Client: The target is the LasR-specific antiactivator QslA domain-containing protein from Pseudomonas: MDDNYISIPAADGCVSLLTPWGNEFAPMIERGVQSAQAWLESAGEIPLWWELAQTRKTFPVGDCQDAFEAGFLLRIQQRLRGTSQ

The starting antibody Fv, numbered sequentially along each chain, is: VH: QVQLQESGPGLVKPSETLSLTCSVSGGHDSPLYNTWIRQPPGKGLEWVGYILSSLRKGYNPSLKSRITISVAPSKNHFSLELTSMTAADTAVYYCARGVTDDDQYSYYWGQGTLVTVSS VL: DIVMTQSPVSLPVTPGEPASISCNSSQSSSPSLSYALVDWYLQKPGQSPKLMIYLIFFRSFGVPDRFSGSGSGTDFTLKISRVEAEDVGVYYCMQDSLPFFTFGPGTRVDIK

The predicted pose of the binder on its target:
Amino acid sequence: MDDNYISIPAADGCVSLLTPWGNEFAPMIERGVQSAQAWLESAGEIPLWWELAQTRKTFPVGDCQDAFEAGFLLRIQQRLRGTSQ
Amino acid sequence: QVQLQESGPGLVKPSETLSLTCSVSGGHDSPLYNTWIRQPPGKGLEWVGYILSSLRKGYNPSLKSRITISVAPSKNHFSLELTSMTAADTAVYYCARGVTDDDQYSYYWGQGTLVTVSS
Amino acid sequence: DIVMTQSPVSLPVTPGEPASISCNSSQSSSPSLSYALVDWYLQKPGQSPKLMIYLIFFRSFGVPDRFSGSGSGTDFTLKISRVEAEDVGVYYCMQDSLPFFTFGPGTRVDIK
Repeated sequence: MDDNYISIPAADGCVSLLTPWGNEFAPMIERGVQSAQAWLESAGEIPLWWELAQTRKTFPVGDCQDAFEAGFLLRIQQRLRGTSQ
Repeated sequence: QVQLQESGPGLVKPSETLSLTCSVSGGHDSPLYNTWIRQPPGKGLEWVGYILSSLRKGYNPSLKSRITISVAPSKNHFSLELTSMTAADTAVYYCARGVTDDDQYSYYWGQGTLVTVSS
Repeated sequence: DIVMTQSPVSLPVTPGEPASISCNSSQSSSPSLSYALVDWYLQKPGQSPKLMIYLIFFRSFGVPDRFSGSGSGTDFTLKISRVEAEDVGVYYCMQDSLPFFTFGPGTRVDIK
């Protein structure tokens, strides 16, 4: 199995997404999802770009930051498009 | 290298407020977590709370009503206030900060400071 | 609330041999990925804790590659491929789940 699918929480279940990373990066993606979710719940006092820019710095440049950012932005995309689910 | 040092009183009377400061030297990164952890004598570690570089906070639910954590604008220090101290709050208190150096991640801890709650 | 458990409570080791420490969380950080996000710390005698492994798999800076983390869902393992005398101390797992962190009770590793 060469494809890497990650299940991410959505309003009505999970979405499976193909990623360029191996399964060892699933926790990194999930951390990104959780960080975005925490921002969404924070009543919007902190700009989205600032939250992302600051939180990605937790992790080394390269695949770790990229996987984190993918999870973060995926969660935001789900909120923007998650009208049925 | 980033170095952290806790400072504050070693003895606190019951019902008083503990106030600790973590001084941070080295590094100019914008760290994600500025964290307080404690360890009662002879026991394991207990997370107290954090403040993110984005200023979002997370507090241990069992302590939440008593905690205030803040970080200085310069980010050279951050603080913990814990109100209504009791004997159960006697512990070594550690501060900690995560730092990314040259594509590598470390989470640096101070040496800890013992706080005793005693009449 | 999240409850973390660790086994064994005490682990006597012989230098040069492998060692393994288990950690279990009462709930996943994300049901969809079946992952609790777990970090590992070592507290050597008389010292403050040091981050060894973050987010299940990743070694912190300066941690030798004889240390590795694994796991999924709610069950996690820290492995030392060949124990050295300097590896003694108390190992804690921690569930690293926003908005809060929860430590396990610790596993004491000592030389036999």

Consultant: Every structure and every effect on binding here is a computed prediction, not a measurement.

Client: Round one is heavy Y33V + heavy Y105N + light Y35A. Heavy Y33 hydrogen-bonds to target R31, heavy Y105 lies against target T58, and light Y35 against target P27.

Consultant: It ranks worse than the parent, with no reliable pose. Losing three aromatic rings probably removes too much contact surface, though no single edit can be blamed.

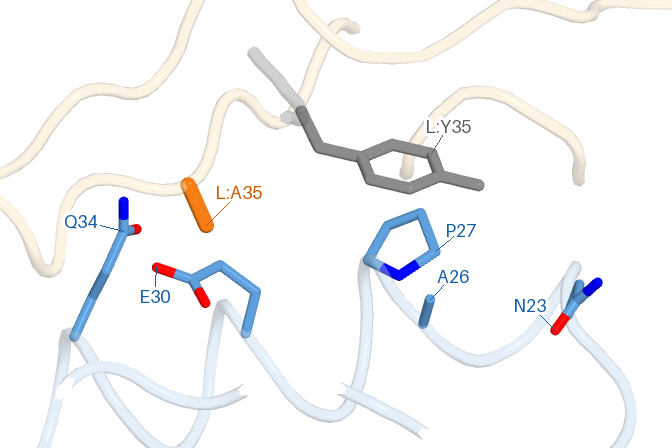
Light Y35A, overlaid on the parent's pose, near target A26, P27 and E30, with the old side chain gray, the new one orange and target residues blue. The close-ups each come from a single predicted structure, whose polar contacts are dashed; the text counts only contacts that most of the models share.

Client: What about light L33Y + L98V? L33 touches target E30, and L98 touches target R31 and Q34.

Consultant: Predicted affinity is about unchanged, so the parent stays. The tyrosine meets target P9 instead, while the valine keeps R31 and hydrogen-bonds to Q34 through its backbone. It looks like an even trade.

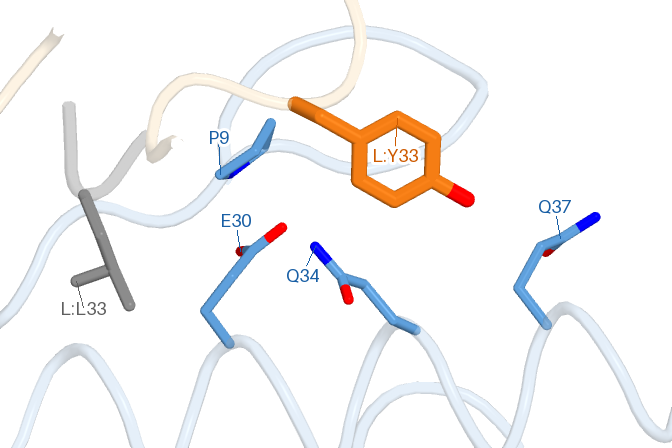
Light L33Y near target P9, E30 and Q34, with the parent overlaid on the new pose.

Client: And light I56T + L98Y? I56 rests on target P27, and L98 on target R31 and Q34.

Consultant: This pair is expected to hurt, and its pose is uncertain. Threonine may offer the proline too little nonpolar surface, or tyrosine may be too bulky beside R31.

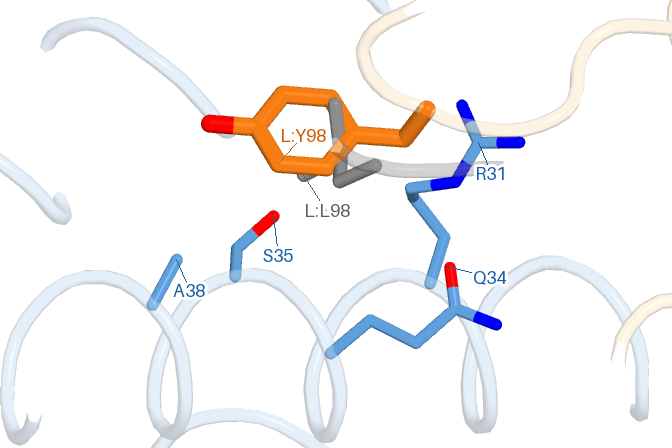
Light L98Y near target R31, Q34 and S35.

Client: Next is heavy T100N + light S32K. T100 hydrogen-bonds to the backbone of target K57 and T58, and S32 touches target P9.

Consultant: It ranks level with the parent, which stays. The asparagine keeps the K57 bond and the lysine finds no lasting partner, so little seems to be gained.

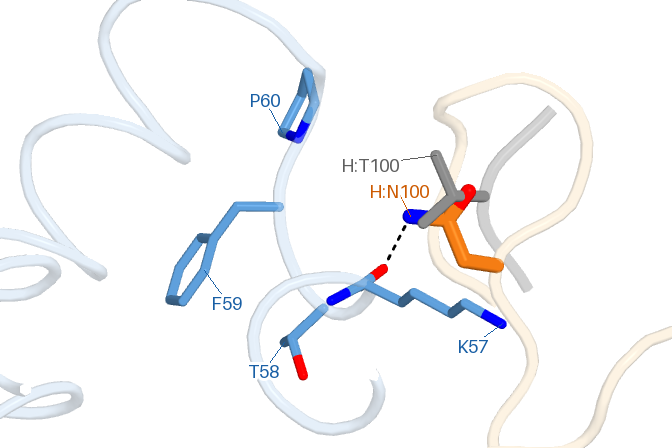
Heavy T100N near target K57, T58 and F59.

Client: How does light L37Y + L55I fare? L37 contacts target P27 and R31, and L55 contacts target M28, R31 and F59.

Consultant: Predicted affinity decreases, and no dependable pose emerges. Both leucines meet the same target helix, where a larger ring or branching next to the backbone may fit poorly.

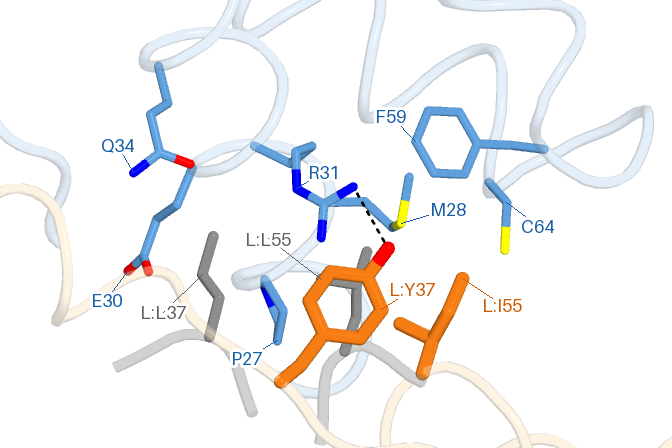
Light L37Y and L55I near target P27, M28, R31 and F59.

Client: Take heavy S54G + light F57Y + light L98P. S54 hydrogen-bonds to target E51, F57 touches target E24 and P27, and L98 touches target R31 and Q34.

Consultant: This ranks better and becomes the parent. The glycine gives up the hydrogen bond, the tyrosine keeps both contacts, and the proline keeps R31. Heavy Y33 gains target T58 and heavy L55 gains target I46, though heavy L32 loses contacts. Glycine and proline may reshape their loops favorably, but the credit can't be divided.

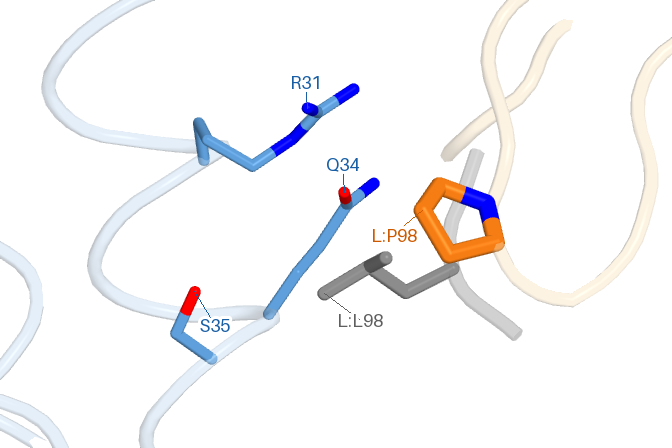
Light L98P near target R31, Q34 and S35.

Client: Then heavy Y105S + light L37N? Y105 sits against target T58, and L37 against target P27.

Consultant: No real change is predicted, and the parent stays. Each new side chain hydrogen-bonds to the backbone of the same target residue, plausibly making up for lost nonpolar surface.

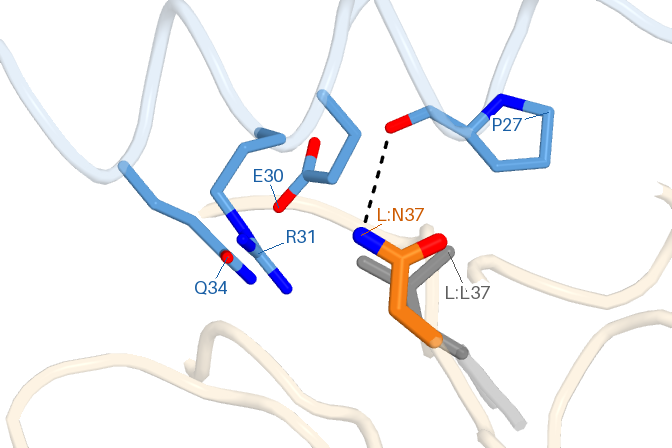
Light L37N near target P27, E30 and R31.

Client: What of heavy S30E + T100N? In this parent, S30 has no persistent contact and T100 only grazes target K57.

Consultant: The pair is expected to help and is carried forward. The glutamate just brushes target Q54 and the asparagine holds no stable contact, so local contacts don't explain the gain. Farther off, light Y35 adds a hydrogen bond to the backbone of target A26.

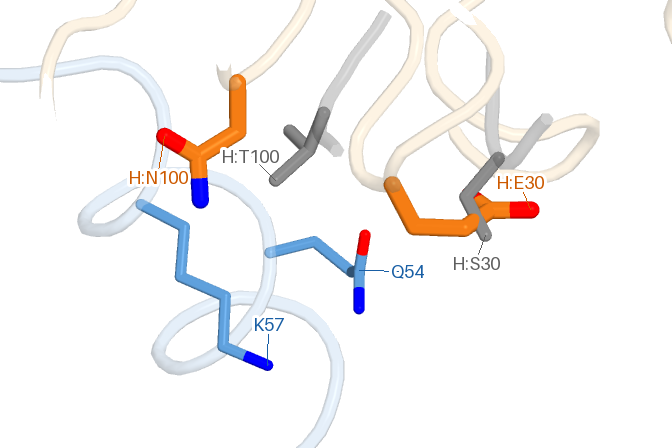
Heavy S30E and T100N near target Q54 and K57.

Client: Now light S34K + S97T. S34 touches target P9, and S97 is at the fringe of target R31 and Q34.

Consultant: It ranks about the same, so neither edit is kept. The lysine only skims target S7, P9 and E30, and the threonine skims Q34, apparently too loosely to matter.

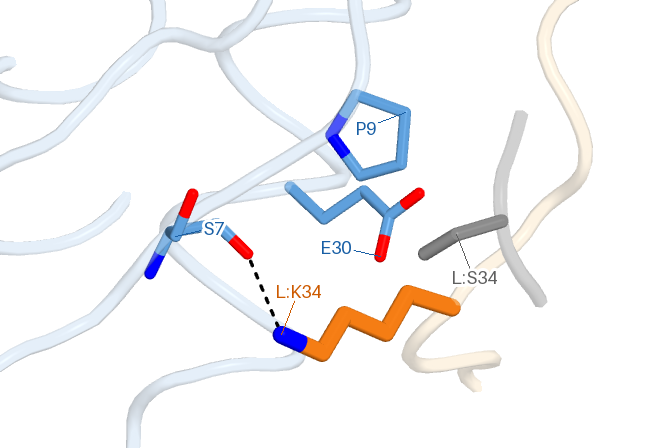
Light S34K near target S7, P9 and E30.

Client: And light L33I + S34K + S97T, the same pair plus one edit? L33 contacts target P9, E30 and Q34.

Consultant: Predicted affinity increases, making this the parent. The isoleucine hardly contacts the target, but K34 now hydrogen-bonds to the backbone of target S7 and lies against P9. The backbones of light K34 and Y35 both bond to target E30. Since the pair alone is neutral, L33I makes the difference in this setting, perhaps by letting the loop settle against the target.

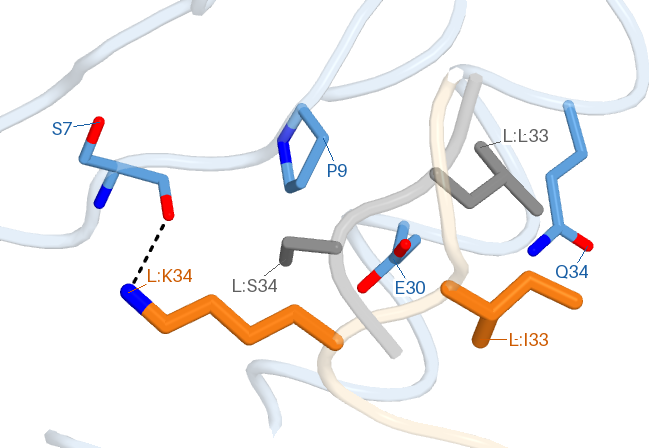
Light L33I and S34K near target S7, P9, E30 and Q34.

Client: Next comes heavy S53G + G98L. S53 touches target W50 and hydrogen-bonds to target Q54, while G98 has no regular partner.

Consultant: It ranks better, and both edits go forward. The glycine largely lets go of W50 and Q54, but the leucine reaches target T58, and heavy Y33 regains its hydrogen bond to target R31. Extra nonpolar cover over T58 may outweigh the loss, though neither edit is tested alone.

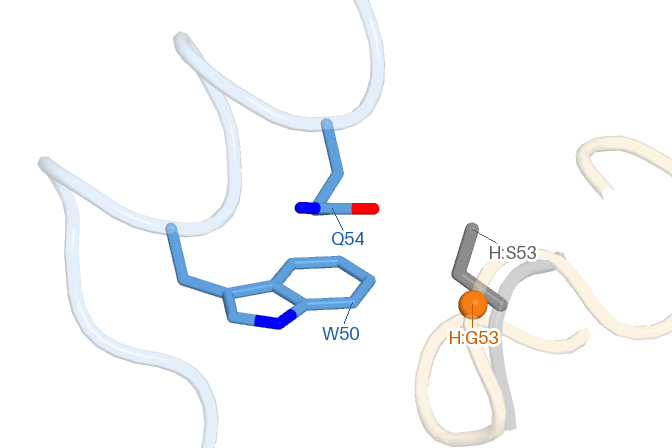
Heavy S53G near target W50 and Q54.

Client: How about light I33T + Y35V? I33 brushes target E30 and Q34. Y35 lies against target I8, A26 and P27, with its backbone bonded to E30.

Consultant: Predicted affinity decreases sharply, so the parent stands. Both new residues make only glancing contacts, and light K34 loses target S7, P9 and E30. The tyrosine ring may anchor the whole loop, though I33T could contribute to the loss.

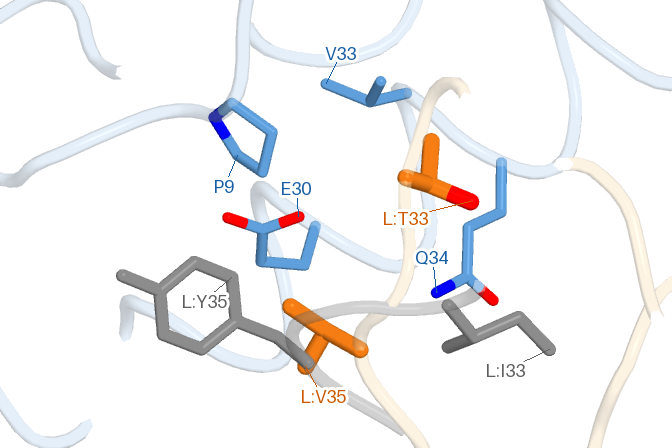
Light I33T and Y35V near target P9, E30 and Q34, with the parent overlaid on the new pose.

Client: Consider heavy Y33I + heavy R56I + light Y57F. Y33 bonds to target R31 and touches T58. R56 lies along target I46 and W50 and forms a salt bridge with E51. Y57 touches target E24.

Consultant: These are expected to hurt and are dropped. The isoleucines keep contact with T58 and W50 but can make neither the hydrogen bond nor the salt bridge, and the phenylalanine loses E24. Nonpolar contact alone seems a poor substitute beside these charged target residues.

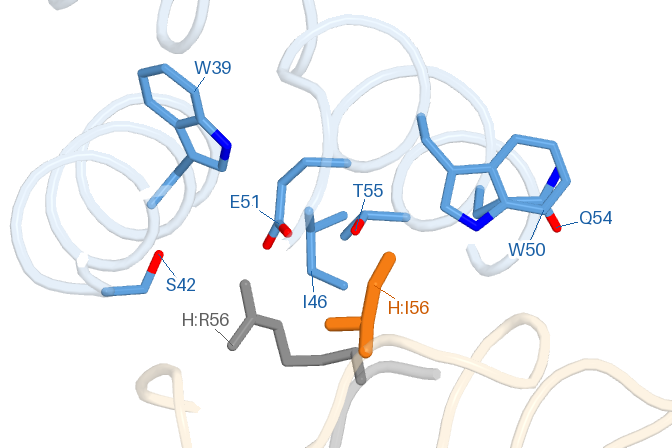
Heavy R56I near target I46, W50 and E51.

Client: And heavy G53A + heavy L55I + light K34V? G53 is just within reach of target W50 and Q54, and L55 contacts target I46 and W50. K34 engages target S7, P9 and E30.

Consultant: The variant ranks worse, and the parent stays. The alanine meets W50 and Q54 more fully, the isoleucine keeps both partners, and the valine keeps P9 and E30 but loses the S7 bond. Heavy L32 and L52 also leave target T58. Either loss could account for the decline.

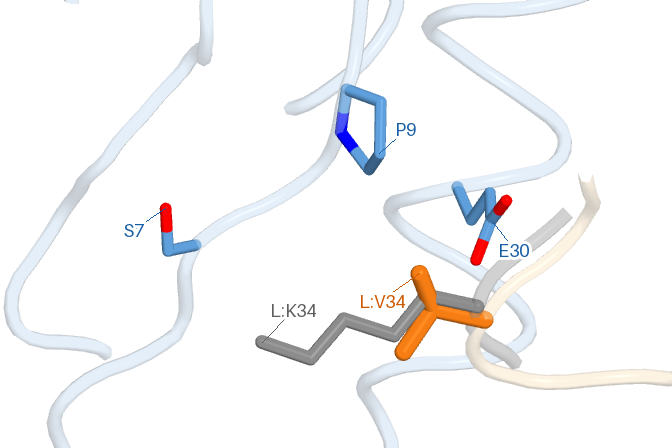
Light K34V near target S7, P9 and E30.

Client: What happens with heavy L52K + light S32K + light Y35W? L52 touches target T58, S32 skims target P9 and E30, and Y35 contacts target I8, A26, P27 and E30.

Consultant: It ranks far worse and is set aside. Heavy K52 gains a salt bridge to target E51 and a hydrogen bond to T55, but leaves T58. Light K32 only grazes E30, the tryptophan misses I8, and heavy Y33 loses its bond to target R31. The new polar contacts seemingly fail to repay the disturbed fit.

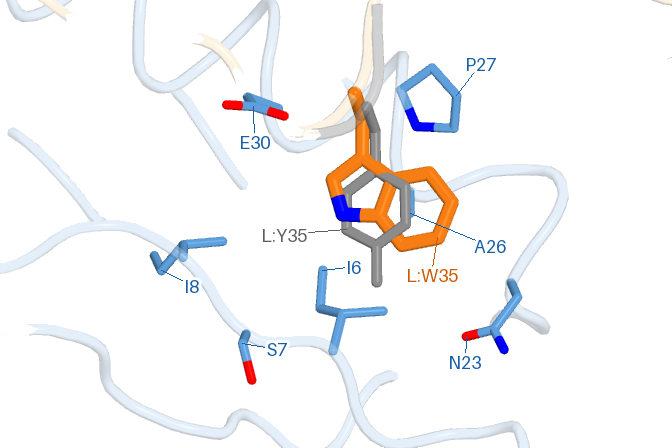
Light Y35W near target I8, A26, P27 and E30.

Client: Then heavy L52Y + light A36F + light L55M? L52 touches target T58, A36 brushes target P27, and L55 sits among target M28, F59, P60 and C64.

Consultant: A large decrease in affinity is predicted, so the parent remains. The tyrosine turns to target Q54, the phenylalanine adds no contact, and the methionine loses C64. Heavy L98 leaves T58, and heavy Y33 again loses its R31 bond. The larger rings may push the interface out of register.

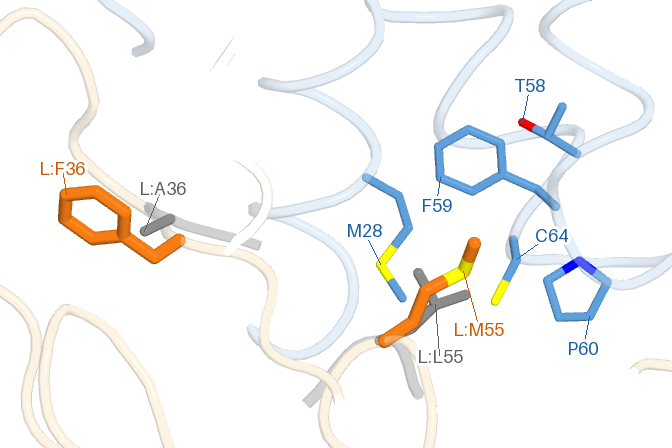
Light A36F and L55M near target M28, F59, P60 and C64.

Client: Which design is best overall?

Consultant: The round eleven design, which ranks far better than the start and has a confidently predicted interface. It carries heavy S30E + S53G + S54G + G98L + T100N and light L33I + S34K + F57Y + S97T + L98P: VH: QVQLQESGPGLVKPSETLSLTCSVSGGHDEPLYNTWIRQPPGKGLEWVGYILGGLRKGYNPSLKSRITISVAPSKNHFSLELTSMTAADTAVYYCARLVNDDDQYSYYWGQGTLVTVSS VL: DIVMTQSPVSLPVTPGEPASISCNSSQSSSPSIKYALVDWYLQKPGQSPKLMIYLIYFRSFGVPDRFSGSGSGTDFTLKISRVEAEDVGVYYCMQDTPPFFTFGPGTRVDIK

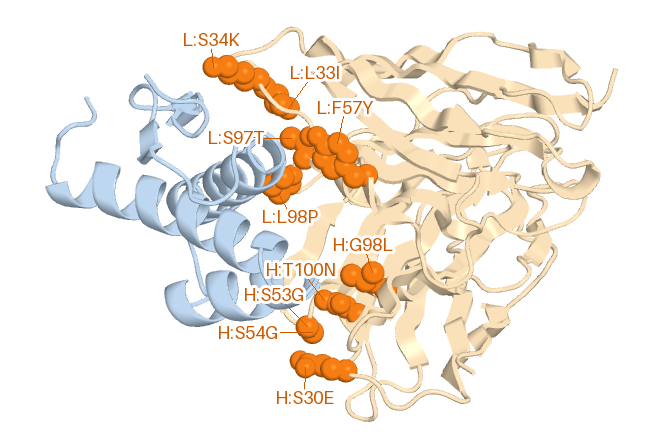
The final complex, with the target pale blue, the binder pale orange and the changed side chains as orange spheres.

Client: So what does this target want from a binder?

Consultant: The predictions favor nonpolar cover edged with polar partners. Target T58 is covered by heavy L32, Y33, L52 and L98, and the surrounding backbone takes hydrogen bonds from heavy N100 and Y105. Light L55 fills the patch at target M28, F59, P60 and C64. Charged target residues are matched: R31 by light D96 and the hydroxyl of heavy Y33, E51 by heavy R56, and K57 by heavy E30. Light K34 reaches the backbone of target S7, and light Y35 spans target I8, A26 and P27.

They also favor glycine at heavy 53 and 54, isoleucine at light 33, and a compact residue such as proline at light 98. They disfavor replacing the tyrosines at light 35 and heavy 33, the leucines at heavy 52 and light 55, or the arginine at heavy 56, and putting large rings at light 36, 37 or 98. Because the edits come in groups, each single-position preference remains an inference.